Tuning a minibinder against a DUF306 protein

The target is a DUF306 domain-containing protein from Thiopseudomonas alkaliphila.

Target sequence: MFKKIMIIAGIGLIAGCASNTKDQQPLSLEQTYQVEWIGEQPLIDRSMLTIHFGNDQRANGLAGCNNWSSNFEVDGDKIRFNAPLTTRKMCAPALMEQEQKFLKALEDVRTWRFNQQQQLELWPSSGQPIKLWLQN

Starting binder sequence: SEARRRLLKVYLAFAKEVEEEDLGEELKKELYSAAKGYGFIYLNLLEDVDEENEEEEIKEIEKDFKEDMRAYKEEEKEKYKKRKEKEKENQ

Here is the predicted structure of the unmutated complex.
């Protein structure tokens, strides 16, 4: 009795209808982005808010007053920031308010995309995105 | 480096406190994850330490690292306690 040798040749049937989403560049890791907008709110003058996407699923940056860190998960166009942490310095009330709005907005982020200007947008389920520029 | 080893010791002491405390496994996992997050922040800050005031700045970094982790732990313990109380009220 011969053992049936199964050479499975069902490979070439991958339908050519797969992903036509070639307009979206991948989210680059080990890159830092500078926040321009938190939804409809521009940043306070001279404040610096940043997001660095590490290759270890950890994001970090400046939140104006404090340093922040979070785990993040990316799956296709989906992204999630889990429980951002901050240092606990006290600054002017306006900076503290902006910092709180930024961290809340991070927790609400669900998807990411690049717009036509190559600006990174981090979108909540509803409302306006965080808009960022690559920091070179 | 000696400064990096000092921060590692701070982290390990905190992790030992968490392991030995009578906490639920879910809360322990959350606290370990947060401790690593704070460790990442303070290691990055350590790289900016001014050589002229190195020891004073390192001591401040160690103090802030300890204080932030302990404050986070107490906040999460309180949130966990409130969740359990609400669960009992809804039974």
């Amino acid at each position: 009795m011969f053992k049936k040798i199964m050479i499975i040749a069902g490979i070439g049937l991958i339908a050519g209808c797969a992903s036509n989403t070639k307009d979206q560049q991948p989210l680059s890791l080990e890159q830092t982005y500078q926040v321009e907008w938190i939804g409809e709110q521009p940043l306070i003058d001279r404040s610096m808010l940043t997001i660095h996407f590490g290759n270890d699923q950890r994001a970090n940056g400046l939140a104006g007053c404090n340093n922040w860190s979070s785990n993040f998960e990316v799956d296709g166009d989906k992204i999630r920031f889990n429980a951002p942490l901050t240092t606990r310095k006290m600054c002017a009330p306006a900076l503290m308010e902006q910092e709180q709005k930024f961290l809340k907005a991070l927790e609400d982020v669900r998807t990411w995309r690049f717009n036509q200007q190559q600006q990174l947008e981090l979108w909540p389920s509803s409302g306006q995105p965080i808009k960022l520029w690559l920091q070179n | 480096s000696e400064a990096r080893r000092r921060l590692l010791k701070v982290y390990l002491a905190f992790a030992k406190e968490v392991e030995e405390e009578d906490l639920g496994e879910e809360l322990k996992k959350e606290l370990y994850s947060a401790a690593k997050g704070y460790g990442f922040i303070y290691l990055n800050l350590l790289e900016d330490v001014d050589e002229e005031n190195e020891e004073e700045e390192i001591k401040e970094i160690e103090k802030d690292f300890k204080e932030d982790m302990r404050a986070y732990k107490e906040e999460e313990k309180e949130k966990y306690k409130k969740r359990k109380e609400k669960e009992k009220e809804n039974q």

All structures and binding effects described here are computed, not measured.

The first variant combines G37P, D68T and Y72E. In the starting binder, G37 on helix 2 grazes the target's R58, S69 and L85, while on helix 3, D68 rests against target R88 and Y72 against L85. The combination is predicted to be strongly deleterious, leaving no reliable bound arrangement. Proline disrupts helices and the other swaps alter existing contacts, so any of them could be responsible. The starting design remains the template, the best design so far, on which each new variant is built.

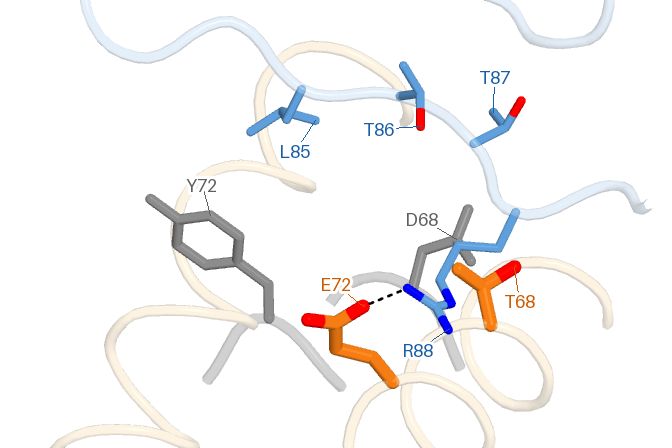
D68T and Y72E near target L85, T86, T87 and R88, with old side chains in gray, new ones in orange and target residues in blue. In every panel, a dashed line is a polar contact in that particular model; the text follows the consensus of the predictions, so the two can differ.

Next come Y38W and D68W. Binder Y38 lies against target L85 and T86 and hydrogen-bonds to the T86 backbone, and binder D68 touches R88. This pair is also predicted to be strongly deleterious, and the binder cannot be placed with confidence. Tryptophan lacks tyrosine's hydroxyl and aspartate's charge and is larger than both, so crowding or lost polar interactions are plausible.

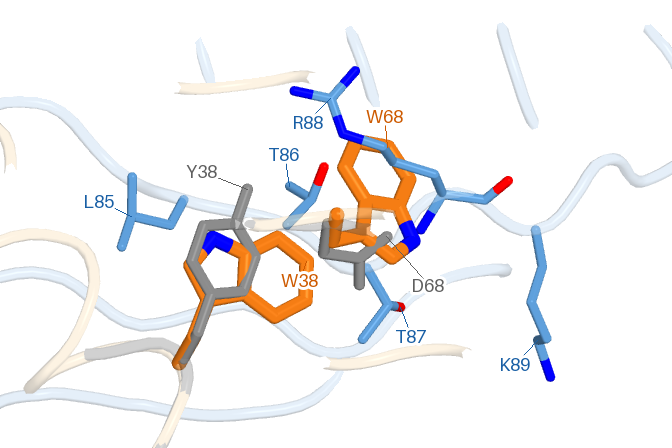
Y38W and D68W, laid onto the template's pose, beside target residues L85 to K89.

L45H changes a helix 2 leucine that only brushes target N67. The predicted effect is strongly deleterious, with no dependable model of the complex. So light a contact hardly explains this, though a polar ring may be a poor substitute for a greasy side chain here.

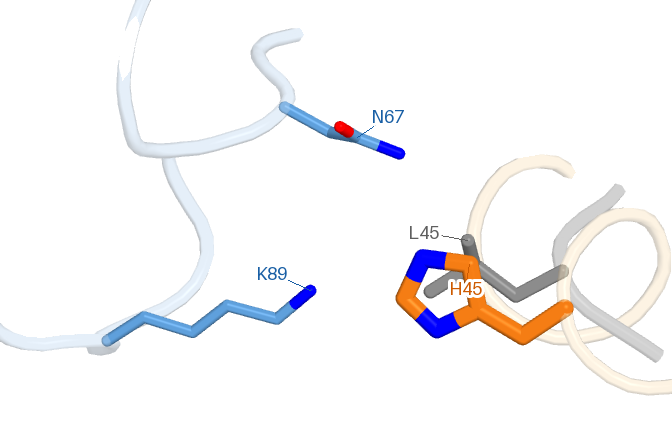
L45H with target N67 and K89.

D68Y alters only the binder aspartate beside target R88. It is predicted to be strongly deleterious, and no convincing docking emerges. This time the effect belongs to one position. A small acid probably suits the positively charged arginine better than a bulky, neutral ring does.

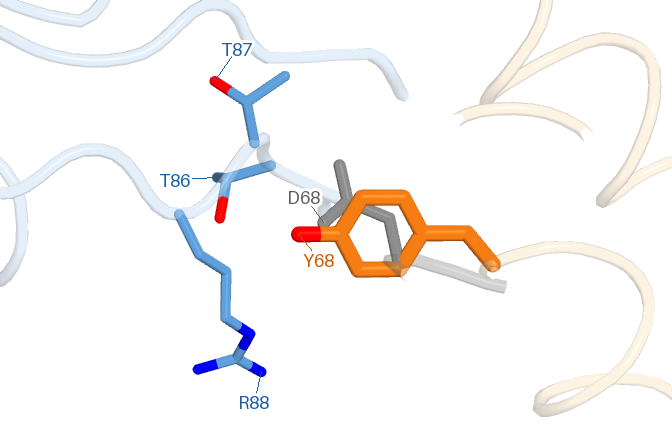
D68Y with target T86, T87 and R88.

I41Q replaces a binder isoleucine that sits on the target strand formed by N67, W68 and S69. The swap is predicted to be strongly deleterious, leaving the binding mode unresolved. Isoleucine likely covers this patch with a compact nonpolar surface, whereas glutamine brings an amide that is costly to bury without hydrogen-bond partners.

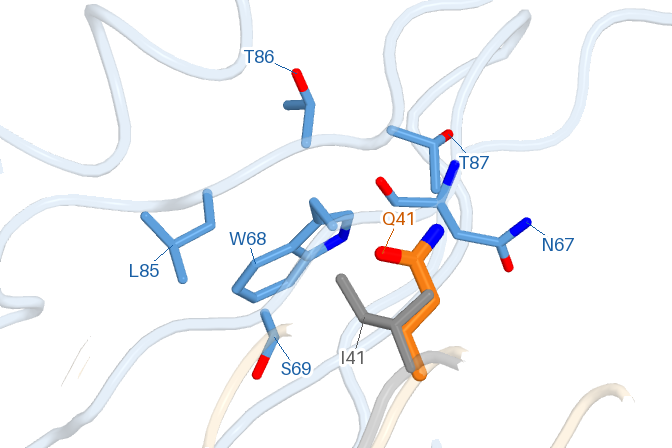
I41Q, laid onto the template's pose, with target N67, W68, S69, L85, T86 and T87.

S33E swaps a helix 2 serine that hydrogen-bonds to target N71. It is predicted to be beneficial, and the variant becomes the template. The glutamate makes no lasting contact with the target, so the contacts do not explain the gain. Glutamate favors helices more than serine does, and target R58 offers a positive charge nearby; either might contribute.

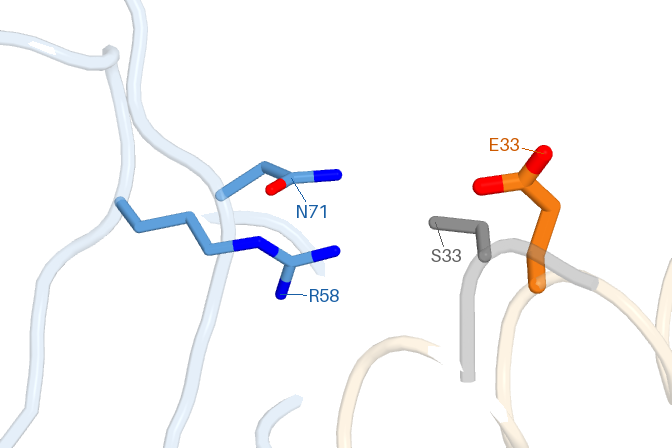
S33E with target R58 and N71.

D68Y is now tried on the template carrying E33, again replacing the aspartate against target R88. Once more the prediction is strongly deleterious, with no trustworthy placement of the binder. Seeing this in two backgrounds strengthens the inference that tyrosine does not suit the position.

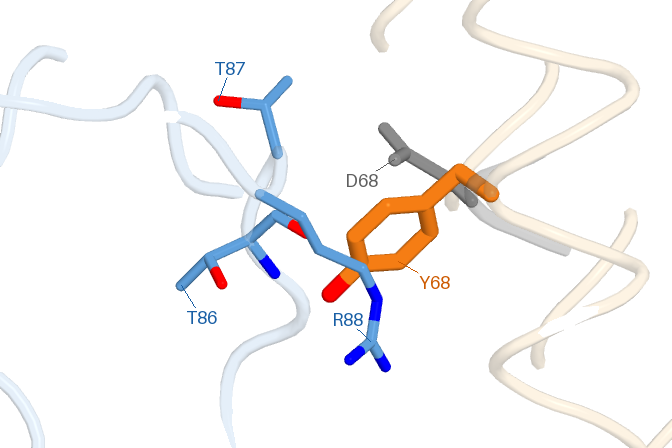
D68Y, laid onto the template's pose, with target T86, T87 and R88.

I41S changes the binder isoleucine that, in this template, contacts target W68 and S69. It is predicted to be strongly deleterious, and the complex becomes too uncertain to interpret. Serine is much smaller than glutamine, yet they fare alike, which suggests that the shared problem is the loss of hydrophobic packing.

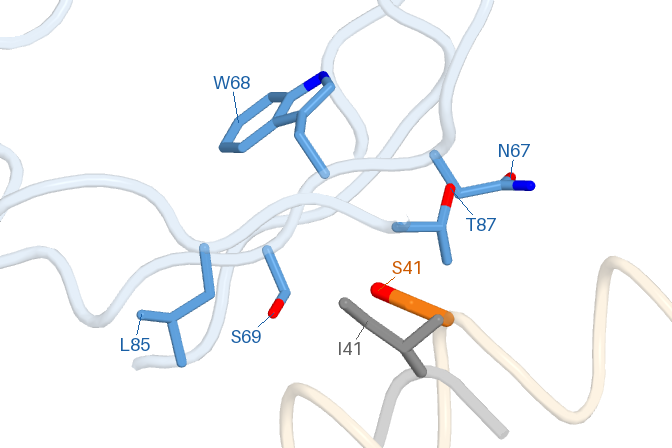
I41S with target N67, W68, S69, L85 and T87.

N44Y puts an aromatic ring where a binder asparagine lightly touches target N60. The swap is predicted to be neutral, so the template keeps N44. The tyrosine lies against target H52 and N60, binder I41 reaches T86 and T87, and binder L45 settles against N67, while binder A34 loses its contact with L85. A broader interface is not automatically a better one.

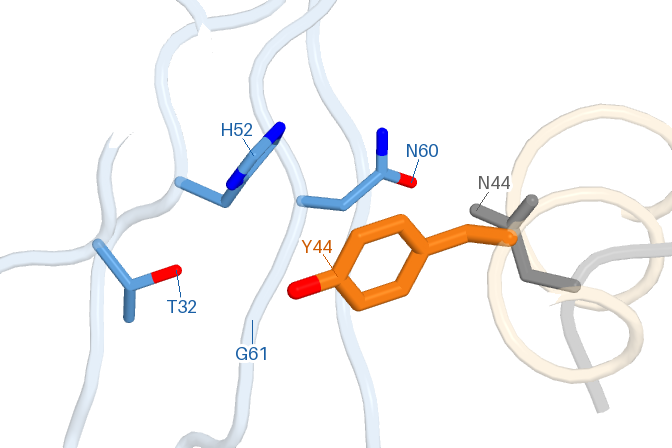
N44Y with target T32, H52, N60 and G61.

Y11E and F40I arrive together. Binder Y11, on helix 1, has no regular contact with the target, whereas F40 leans on target R58 and N60. The pair is predicted to be beneficial and is carried forward. I40 keeps the same partners, and E11 stays out of the interface. Binder E33 now forms a salt bridge with R58, and binder K36 also lies against that arginine despite their like charges. The smaller residue at 40 may let these neighbors close in, but neither swap is tested alone.

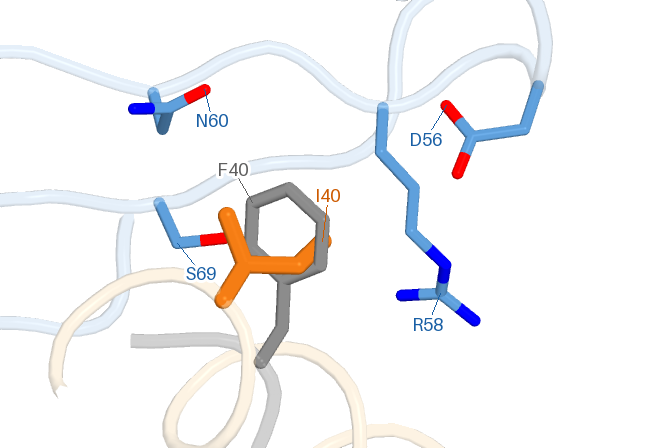
F40I with target D56, R58, N60 and S69.

V10I adds a carbon to a helix 1 residue that does not engage the target. The result is predicted to be neutral, and V10 stays. The isoleucine makes no contact either, as one might expect of a conservative swap away from the interface.

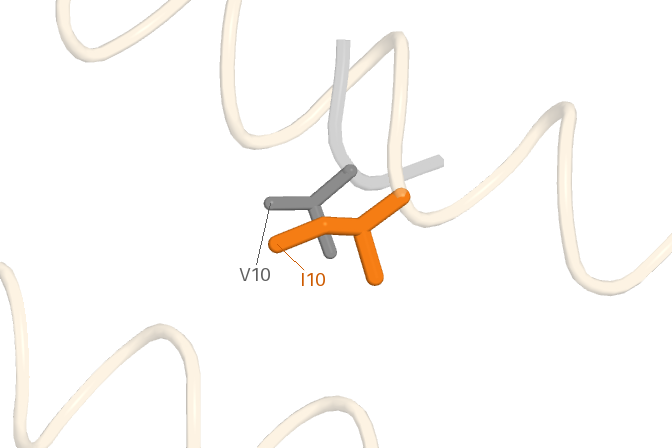
V10I, with no target residue close enough to draw.

A34G removes the binder methyl group that rests on target L85. This is predicted to be neutral, and the template is unchanged. Glycine only skims L85, so the alanine's contact seems to contribute little.

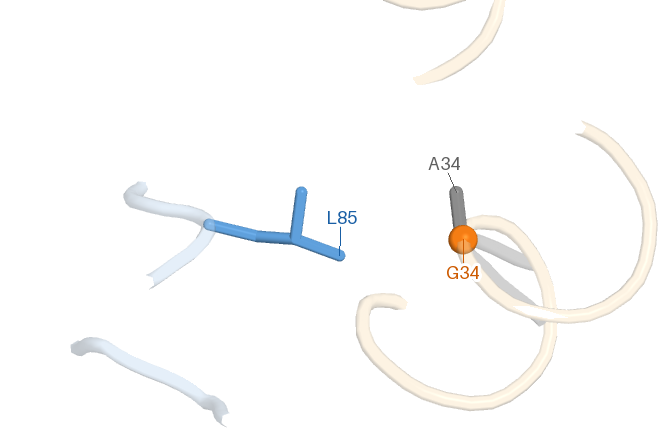
A34G with target L85.

The next variant carries E33Q, I41V and E75R. In the template, E33 forms a salt bridge with target R58, I41 covers target N67, W68 and S69, and E75 on helix 3 forms a salt bridge with R88. Together they are predicted to be strongly deleterious. Q33 hydrogen-bonds to R58, and V41 keeps the strand contacts and adds T87, but R75 loses touch with the target. Binder D64 pairs with R88 instead. The hydrogen bonds from binder G37 to target S69 and from Y38 to T86 disappear, as does the A34 contact with L85. Placing a positive charge near R88 is a plausible culprit, although neutralizing 33 or shrinking 41 could matter too.

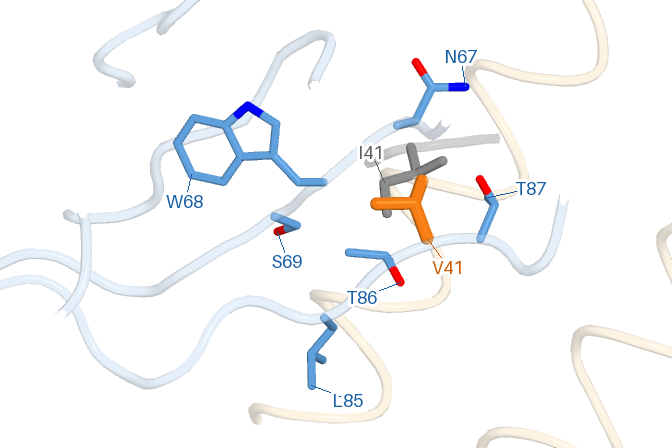
I41V with target N67, W68, S69, L85, T86 and T87.

E33D and Y72P change the binder glutamate paired with target R58 and the tyrosine lying on L85. The prediction is strongly deleterious. D33 keeps the salt bridge and adds hydrogen bonds to target R58 and N71, but P72 no longer reaches the target. Binder D68 and A71 come away from R88, and the G37 bond to target S69 is lost. This pattern suggests that proline, which cannot donate a backbone hydrogen bond, distorts helix 3.

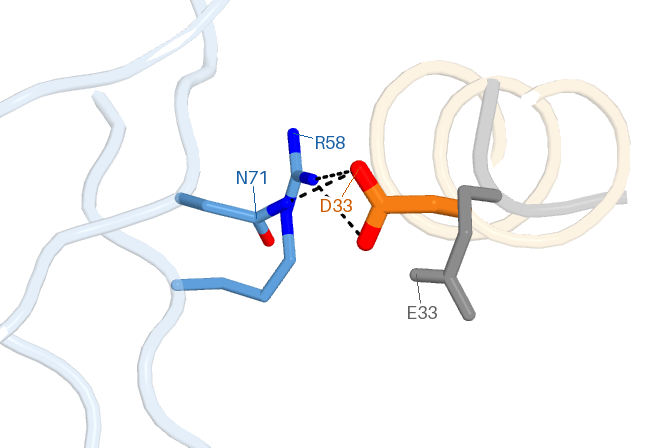
E33D with target R58 and N71.

L45I reshapes the binder leucine at the fringe of target N67. It is predicted to be neutral and is not kept. Isoleucine makes fuller contact with N67, without a clear gain. Set beside L45H, this suggests that the position prefers an aliphatic side chain but tolerates different branching.

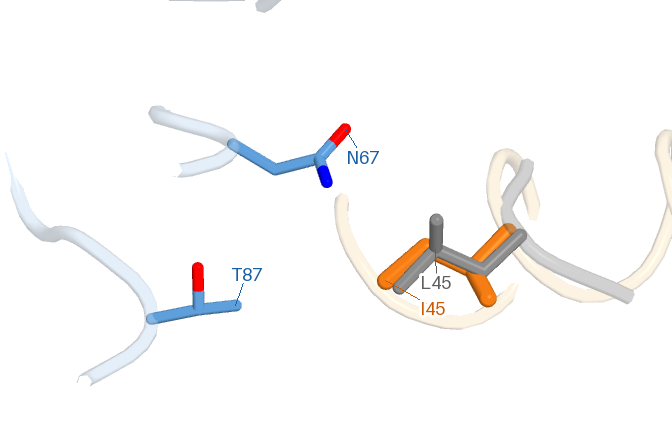
L45I with target N67 and T87.

M69L changes a helix 3 methionine with no persistent target partner. The predicted effect is neutral, so binder M69 remains. Leucine also stays clear of the target and is probably a similar enough hydrophobic residue to leave the fold intact.

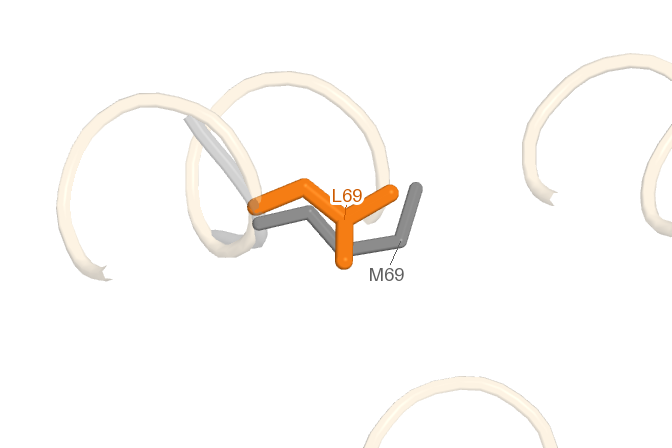
M69L, with no target residue near enough to draw.

Another variant joins A15L, E33D and A34G. Binder A15 lies outside the interface, E33 pairs with target R58, and A34 touches L85. The set is predicted to be neutral, and the template stands. L15 makes no target contact, G34 grazes L85, and D33 again keeps the salt bridge while hydrogen-bonding to R58 and N71. Binder Y38 gains a hydrogen bond to R88. Since aspartate is tolerated here, proline becomes the likelier cause of the predicted loss with E33D and Y72P.

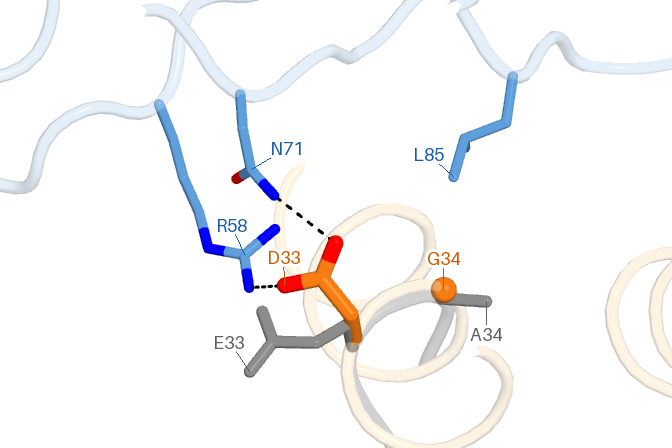
E33D and A34G with target R58, N71 and L85.

A34G, L45I and Y72H are then combined. Binder A34 and Y72 both rest on target L85, and L45 brushes N67. The combination is predicted to be beneficial and becomes the template. G34 and H72 touch L85 only lightly, H72 also skims R88, I45 sits against N67, and Y38 hydrogen-bonds to R88. A34G and L45I were each neutral alone, which points to Y72H or to cooperation among the swaps, but the histidine is never isolated. The Y38 bond also appeared in the preceding neutral variant, so it is unlikely to be the whole explanation.

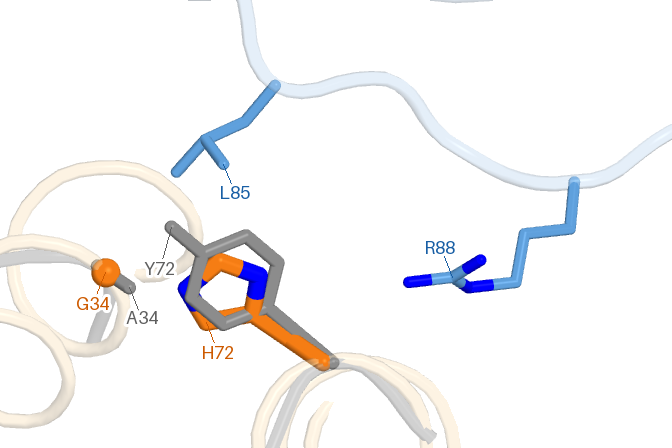
Y72H and A34G with target L85 and R88.

K36E, A71F and E75S act around the target's arginines. Binder K36 lies against the like-charged R58, A71 touches R88, and E75 forms a salt bridge with R88. The variant is predicted to be deleterious and is set aside. E36 forms a salt bridge with R58, but E33 loses its own, so one pairing simply replaces another. F71 still contacts R88, while S75 makes no contact and the Y38 bond to R88 vanishes. Weaker engagement of R88 may account for the decline, though the swaps cannot be separated.

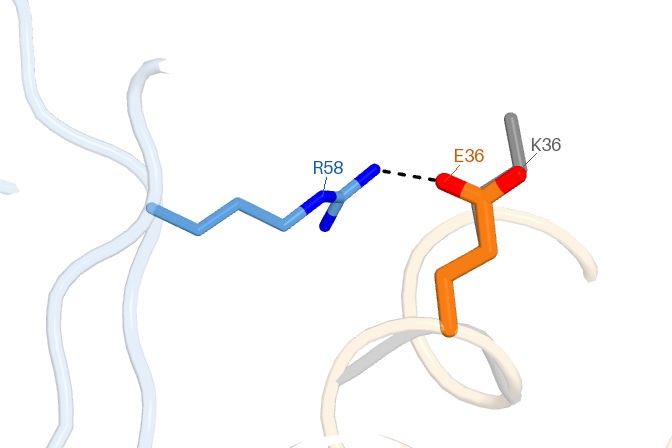
K36E with target R58.

The best design overall carries Y11E, S33E, A34G, F40I, L45I and Y72H. It is predicted to be far better than the starting binder, with a confidently modelled interface.

Final binder sequence: SEARRRLLKVELAFAKEVEEEDLGEELKKELYEGAKGYGIIYLNILEDVDEENEEEEIKEIEKDFKEDMRAHKEEEKEKYKKRKEKEKENQ

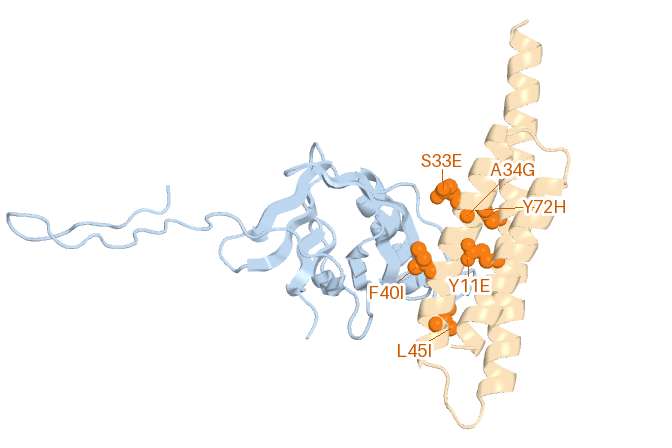
The final complex, with the target in pale blue, the binder in pale orange and side chains that differ from the start as orange spheres.

The predictions favor a binder that lays helix 2 across the target's strands with aliphatic side chains: I41 on N67, W68 and S69, I40 against R58 and N60, and isoleucine or leucine at 45 beside N67. The best design also keeps G37, whose backbone bonds to target S69, and tyrosines at 38 and 42 along the target loop from L85 to R88. Around the target's arginines the predictions favor acids: glutamate or aspartate at binder 33 near R58, and D68 and E75 forming salt bridges with R88, next to a small A71. Histidine at 72 is favored in combination with G34 and I45.

The predictions argue most directly against polar residues at binder 41, histidine at 45 and tyrosine at 68. From combined swaps, they also caution against proline in the interface helices, tryptophan at 38 or 68, and removing the acid at 75.